The target is a bacterial EthD domain-containing protein: MNTSAASVVVYVTYQGTPQDRFDRDYYVAVHLPLVRKAWGSYGLLSVTALFPTPARDGTVALCQCIFRDEDAVEAALASPEASAVMADGPRYTALAPRRFRAVAL

The starting binder is an antibody Fv with a heavy chain (HC) and a light chain (LC): VH: EVQLVQSGAEVKKPGESLKISCKGSGYTFDDDFIGWVRQMPGKGLEWMGIINPGYGFIRYSPSFQGQVTISADKSITTAYLQWSSLKASDTAMYYCARHDLLKLRPFDHWGQGTLVTVSS VL: DIVMTQTPLSSPVTLGQPASISCRSSQSLSQFDFSNFLYWLQQRPGQPPRLLIYENSKLASGVPDRFSGSGAGTDFTLKISRVEAEDVGVYYCMQDLRIPPTFGGGTKVEIK

Predicted structure:
């Protein structure tokens, strides 16, 4: 993981059960590349999918998105490309994403 | 200008193999998806599957899983649809079409179609 | 799979008169805050399909403004305000909410 001072992490989490559909292959091979294409020019540094194990109720999947700084996060979320990123969600899950920001120290 | 150019019409017999092609130009081939669509004579459209050549993602419609193979060669910006053993029921027009997920415009460009005729 | 049902199957229309095509999905095409997963294709005789309307109501490039799309949820409509000879063909609705994308059965527009 390549982090620098003042970088900002956006975690995207999906809460559900092992029975809820989450298409991991699509998420990794299609959705994450879409995110990189949409937000790379807005300061997205990396995006990583994580899948909790063992399978249980709770967090089904999460994404760690590292941005250059707070301004980069704001620009990405306000970008015209953001709608395409969000509209891709139904292709891999019906679970609503939840987001929060964090800073690495 | 985005263009999708398909290989020419084919006349085949049951049991023969076939590989038809769709060459893309005017966009970054590795970034977008090519979908394959069947149209049987006098019938509607059926989605067969999709490929993203850059990330190696392939997804088939359940109706076509195991019936065809979708592939691509990035070096010549070409997608393929392939049968190992044709049936008469494979007689149809086959289209390739591009998906631009970033612009929310699936099927925004279509190839001209490849007519496949399978008869005894 | 999401089933798309079109009516009518055939729409004979007098030149210059309106045409209306209905599309119904077996599931709502609205998910989260989005309702933009309905598309219309036009296939003129002897030609490949072309994208006509994307995201329910937006005209694709080169599509004249006599075409319009509307609807939400499970019920959608394509309208042609004044049918011209070049509008003859088959119109398909399509959902792209989930894989596989699926098409309606088509509506043939023809001049009577």
């Amino acid at each position: 993981m390549n982090t620098s001072a003042a970088s900002v992490v956006v975690y995207v989490t999906y809460q559900g059960t092992p029975q809820d559909r989450f298409d991991r292959d699509y998420y990794v091979a299609v959705h994450l590349p879409l995110v990189r294409k949409a937000w790379g020019s807005y300061g997205l540094l990396s995006v990583t999918a994580l899948f909790p194990t063992p399978a249980r109720d709770g967090t089904v999947a999460l994404c760690q998105c590292i941005f250059r700084d707070e301004d980069a996060v704001e620009a990405a979320l306000a970008s015209p490309e953001a709608s395409a990123v969000m509209a891709d969600g139904p292709r891999y899950t019906a679970l609503a994403p939840r987001r929060f920001r964090a800073v690495a120290l | 200008e985005v263009q999708l150019v398909q290989s020419g019409a084919e006349v085949k017999k049951p049991g023969e193999s076939l590989k038809i092609s769709c060459k893309g130009s005017g966009y970054t081939f590795d970034d977008d998806f090519i979908g394959w669509v069947r149209q049987m004579p006098g019938k509607g459209l059926e989605w067969m599957g999709i490929i993203n050549p850059g990330y190696g993602f392939i997804r088939y419609s359940p109706s076509f899983q195991g019936q065809v193979t979708i592939s691509a060669d990035k070096s010549i910006t070409t997608a393929y649809l392939q049968w190992s053993s044709l049936k008469a029921s494979d007689t149809a027009m086959y289209y390739c079409a591009r998906h631009d997920l970033l612009k929310l415009r699936p099927f925004d460009h279509w190839g001209q179609g490849t007519l496949v005729t399978v008869s005894s | 799979d999401i089933v798309m049902t079109q009516t009518p199957l055939s729409s004979p229309v007098t030149l210059g008169q309106p045409a209306s095509i209905s599309c119904r999905s077996s599931q709502s095409l609205s998910q989260f805050d989005f309702s933009n997963f309905l598309y219309w294709l036009q296939q003129r005789p002897g030609q490949p399909p072309r994208l006509l309307i994307y995201e329910n109501s937006k005209l694709a490039s080169g599509v004249p403004d006599r075409f319009s799309g509307s609807g939400a949820g499970t019920d959608f409509t394509l309208k042609i305000s004044r049918v011209e000879a070049e509008d003859v063909g088959v119109y398909y609705c399509m959902q792209d909410l989930r894989i596989p994308p699926t098409f309606g059965g088509g509506t043939k527009v023809e001049i009577k």

The site is mostly helical. Target residues Tyr26, Ala29, Val30, Pro33 and Leu34 form a largely nonpolar strip facing the HC, flanked by Asp23 and Lys37. The LC mainly covers the target around Met86, Ala87, Pro90 and Arg91.

Numbering runs sequentially along each chain, and binder residues carry an HC or LC label. Every structure and outcome here is a computer prediction, with nothing measured in a lab. Each round starts from the baseline, the best design so far.

## Round 1: HC L104W

The swap HC L104W is predicted to be strongly destabilizing for binding. The leucine rests against target Ala84 and Ala87, while the tryptophan variant cannot be placed reliably on the target. A bulky indole may not fit so close to the helix, though there are no contacts to confirm that. The leucine stays.

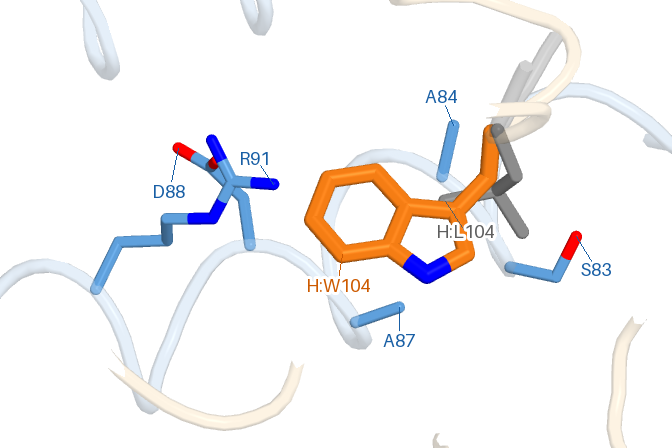
HC L104W near target Ala84 and Ala87, with the old side chain in gray, the new one in orange and target residues in blue. In every panel, a dashed line is a polar contact in that particular model; the text counts only contacts that most of the models share.

## Round 2: LC L97K

Swapping in LC L97K is expected to make a stronger binder. Both side chains lie against target Pro90, while LC Phe32 loses touch with target Pro90, Ala94 and Pro97. Lysine's hydrocarbon stem can cover a proline and leave its charge in water, but the contacts don't explain the gain. This becomes the baseline.

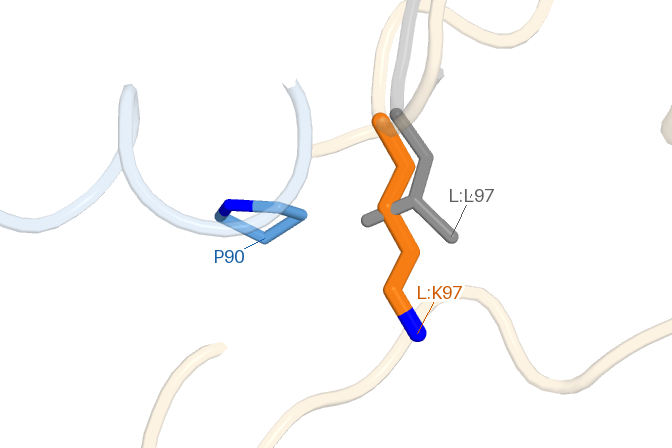
LC L97K beside target Pro90.

## Round 3: HC N52F and LC S35I

The computed verdict on HC N52F with LC S35I is improved binding. Neither original residue has a lasting target contact. The new phenylalanine reaches target Ala29, Val30 and Pro33, the isoleucine meets target Ala87, and HC Phe33 picks up target Tyr26. Burying more nonpolar surface probably helps, although the credit can't be divided. Both swaps carry forward.

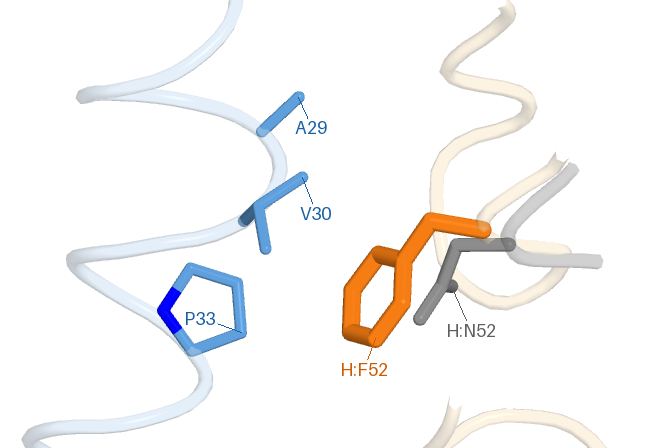
HC N52F with target Ala29, Val30 and Pro33.

## Round 4: HC F52Y and HC Y55I

Relative to the baseline, HC F52Y with HC Y55I weakens the predicted association. Both original rings touch target Ala29 and Pro33. Afterward, HC Tyr52 keeps only target Val30, and HC Ile55 only target Ala29. Aromatic faces pair well with proline, so uncovering target Pro33 is a plausible cost. Neither swap is kept.

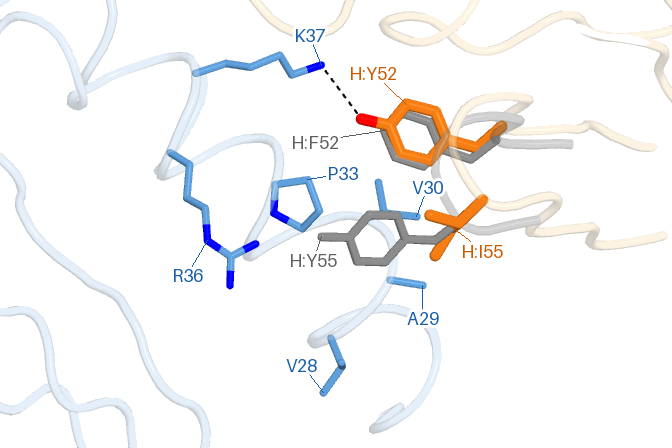
HC F52Y and HC Y55I around target Ala29, Val30 and Pro33.

## Round 5: HC L102N and LC F32W

Combining HC L102N and LC F32W is modelled as heavily destabilizing for binding. HC Leu102 nestles among target Leu34, Lys37, Ala38 and Glu81, whereas asparagine holds only the lysine. LC Trp32 keeps target Met86 and adds Pro97. Lost hydrophobic packing at HC 102 is a likely cause, though the tryptophan may contribute. The baseline stands.

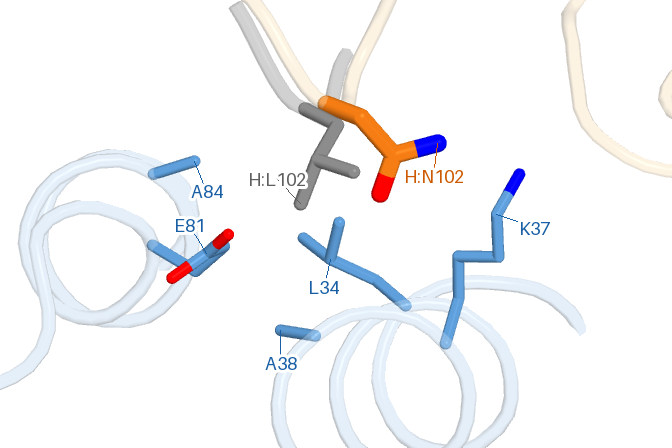
HC L102N among target Leu34, Lys37, Ala38 and Glu81.

## Round 6: HC F57M and HC L102F

Swapping in HC F57M and HC L102F is predicted to leave a much weaker binder. At HC 57, methionine retains target Tyr26 and Ala29 but gives up Asp25 and Val30. At HC 102, phenylalanine misses target Leu34. Nearby, HC Phe52 slips off target Pro33, and target Arg91 trades a hydrogen bond with HC His99 for one with the LC Asp96 backbone. Both replacements are hydrophobic, which suggests that shape matters too. Both are dropped.

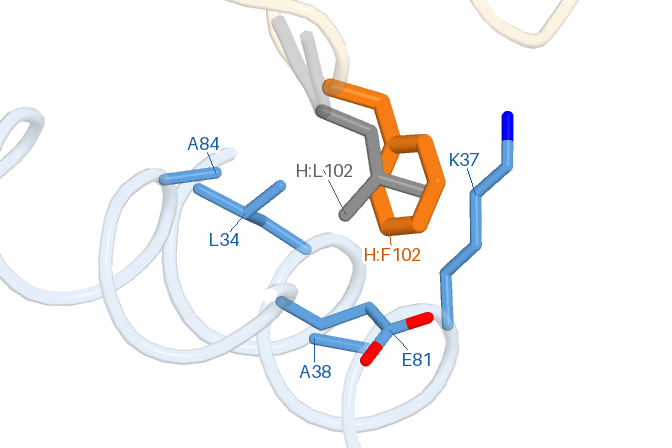
HC L102F near target Leu34, Lys37, Ala38 and Glu81.

## Round 7: HC L102Y

The modelled verdict on HC L102Y is sharply reduced binding. Tyrosine keeps the leucine's contacts with target Lys37, Ala38 and Glu81 but loses Leu34, as asparagine and phenylalanine do. Here the swap stands alone, so the cost traces to this position. Leucine's compact, branched tip probably suits a recess that rings fit poorly, and it stays.

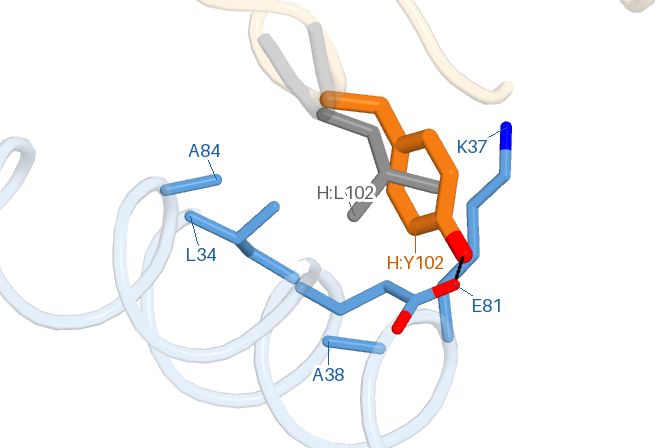
HC L102Y with target Leu34, Lys37, Ala38 and Glu81.

## Round 8: HC F33L and HC H99D

Against the baseline, HC F33L with HC H99D leaves the computed association about the same. Shrinking HC Phe33 removes its contacts with target Tyr26 and Val30. At HC 99, a hydrogen bond to target Arg91 becomes a salt bridge, while target Lys37 switches its own bridge from HC Asp31 to HC Asp32. Better charge pairing may offset the lost packing. Neither swap is adopted.

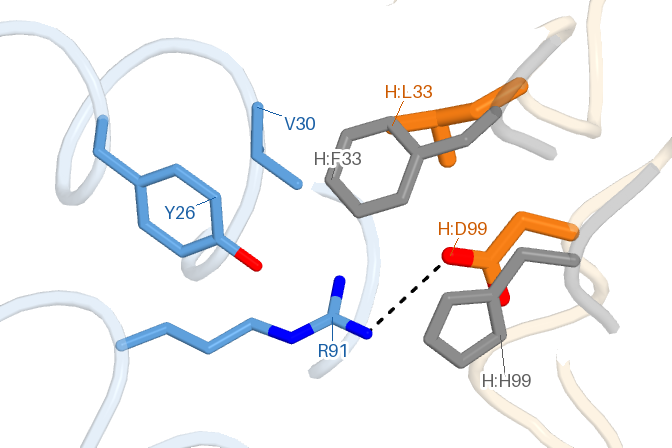
HC F33L and HC H99D with target Tyr26, Val30 and Arg91.

## Round 9: LC Q31L and LC I99F

The pair LC Q31L and LC I99F is predicted to stabilize binding. Where glutamine only grazes target Pro90, leucine settles against it. Phenylalanine meets target Tyr26 and Arg91, as isoleucine does, but offers a flat face suited to aromatic and cationic neighbors. HC Phe33 also gains target Arg91, and LC Arg98 no longer sits near the similarly charged target Arg21. Any of these could help, and both swaps join the baseline.

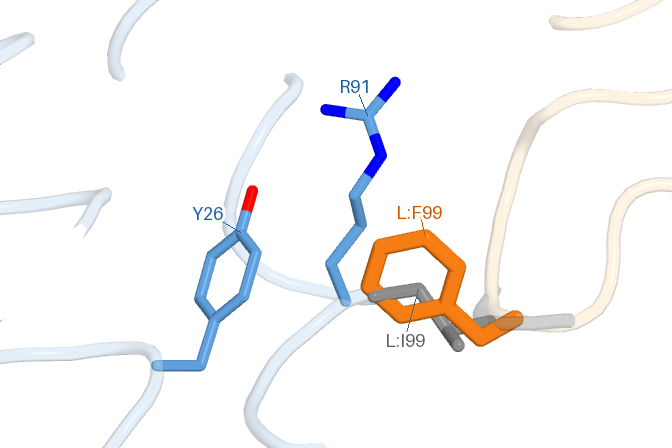
LC I99F beside target Tyr26 and Arg91.

## Round 10: HC F33L and LC F37Y

Introducing HC F33L and LC F37Y is expected to give a far weaker binder. HC Phe33 spans target Tyr26, Val30 and Arg91, while leucine merely brushes the valine. LC Tyr37 keeps the phenylalanine's contact with target Ala87, hydrogen bonds to its backbone and reaches target Pro90. Lost ring packing or the cost of burying a hydroxyl could outweigh those additions. The baseline holds.

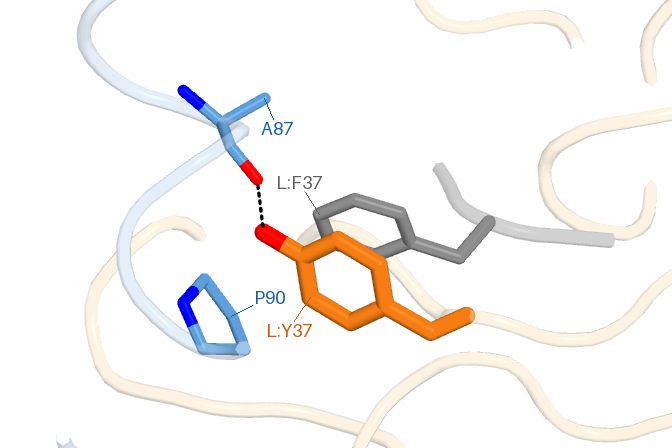
LC F37Y near target Ala87 and Pro90.

## Round 11: HC Y55N and LC F37Y

For HC Y55N with LC F37Y, the predicted verdict is greatly reduced binding. Asparagine stays on target Ala29 and bonds to its backbone, but loses the old ring's contact with target Pro33. At LC 37, the contact shifts from target Ala87 to Pro90. As in round 4, less cover over target Pro33 may hurt, though neither swap is isolated. Both are discarded.

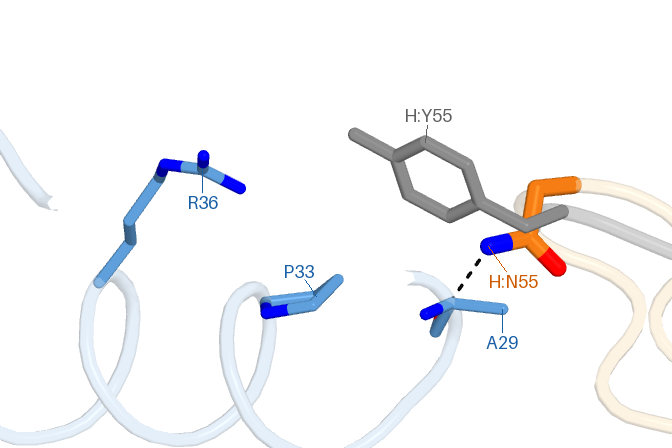
HC Y55N with target Ala29, Pro33 and Arg36.

## Round 12: HC H99L

Compared with the baseline, HC H99L greatly weakens the modelled association. In this baseline the histidine has no persistent target contact, and leucine makes none either. However, HC Phe33 loses target Arg91, HC Phe52 loses target Ala29, and LC Arg98 again approaches target Arg21. The histidine may support the surrounding loops, and it is retained.

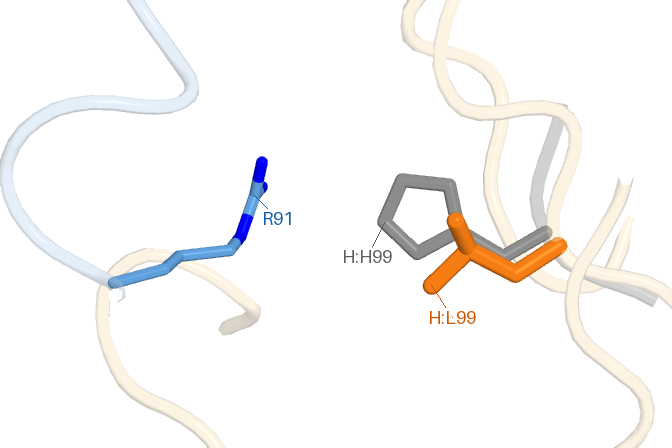
HC H99L and target Arg91.

## Round 13: LC N56A and LC R98Q

Together, LC N56A and LC R98Q are computed to be roughly neutral for binding. LC 56 doesn't engage the target in either form. At LC 98, arginine leans on target Pro90 while glutamine only skims it, and LC Ile35 loses target Met86. These contacts seem to matter little, and the baseline is unchanged.

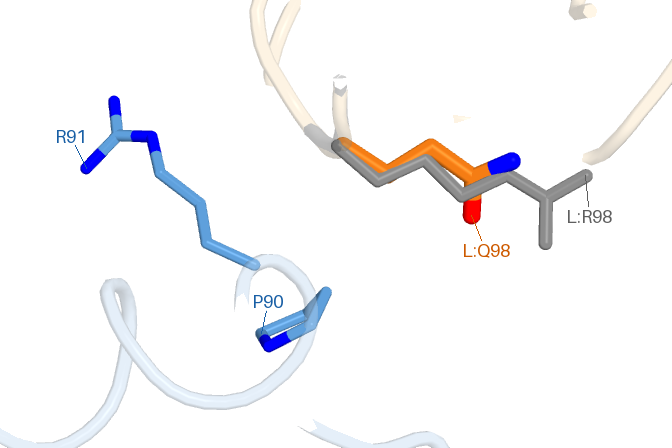
LC R98Q near target Pro90 and Arg91.

## Round 14: LC F37L

Swapping in LC F37L is predicted to leave an about equally good binder. Leucine takes over the ring's contact with target Ala87. LC Leu31 also reaches that alanine, while LC Ile35 moves from target Met86 and Ala87 to Ser83. A smaller nonpolar side chain appears sufficient, but the baseline keeps phenylalanine.

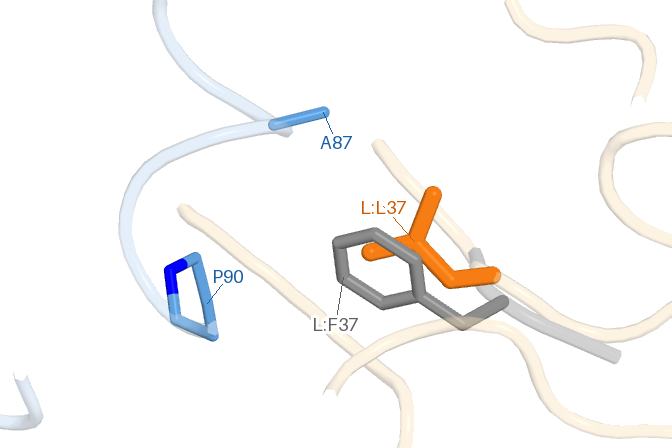
LC F37L beside target Ala87 and Pro90.

## Round 15: HC H99I and LC F37Y

The computed verdict on HC H99I with LC F37Y is much poorer binding. Like histidine, isoleucine has no settled target contact, yet HC Phe33 loses target Tyr26 and Arg91, and HC Lys103 brings a positive charge near that arginine. LC Tyr37 adds a backbone hydrogen bond to the existing contact with target Ala87. The echo of round 12 suggests disturbed HC loops, although the tyrosine may share the blame. Neither swap is kept.

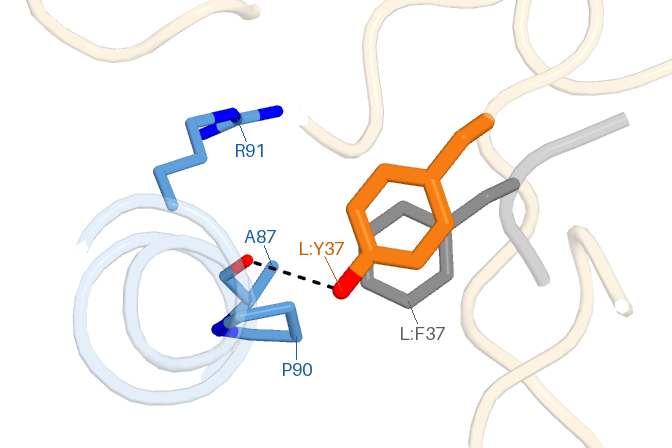
LC F37Y with target Ala87, Pro90 and Arg91.

## The resulting design

The best design comes from round 9 and is predicted to bind far better than the start. It carries HC N52F plus LC Q31L, S35I, L97K and I99F: VH: EVQLVQSGAEVKKPGESLKISCKGSGYTFDDDFIGWVRQMPGKGLEWMGIIFPGYGFIRYSPSFQGQVTISADKSITTAYLQWSSLKASDTAMYYCARHDLLKLRPFDHWGQGTLVTVSS VL: DIVMTQTPLSSPVTLGQPASISCRSSQSLSLFDFINFLYWLQQRPGQPPRLLIYENSKLASGVPDRFSGSGAGTDFTLKISRVEAEDVGVYYCMQDKRFPPTFGGGTKVEIK

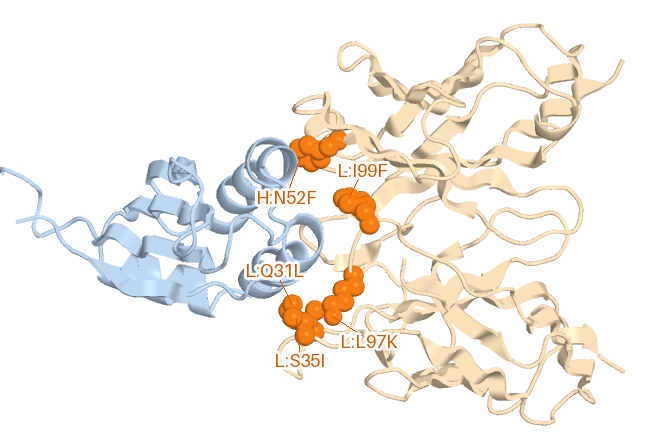
The final complex, with the target in pale blue, the binder in pale orange and side chains that differ from the start as orange spheres.

## What this target wants

The predictions favor aromatic cover over the target strip from Tyr26 to Pro33, supplied by HC Phe33, Phe52, Tyr55 and Phe57, along with LC Phe99. They favor compact leucines at HC 102, beside target Lys37 and Ala38, and at HC 104, against target Ala84 and Ala87.

Around target Met86, Ala87 and Pro90, the favored design offers nonpolar LC Leu31 and Ile35, with lysine at LC 97. Either phenylalanine or leucine serves at LC 37. Salt bridges complete the modelled interface: HC Asp31 with target Lys37, HC Arg59 with target Asp23, and LC Asp96 with target Arg91.

The predictions argue against large rings at HC 102 and 104 and branched hydrophobic residues at HC 99. With less certainty, since these swaps come only in pairs, they also disfavor removing the ring at HC 55 or 57 and placing tyrosine at LC 37. On this surface, an added hydrogen bond appears to be a poor reason to give up well-fitted packing.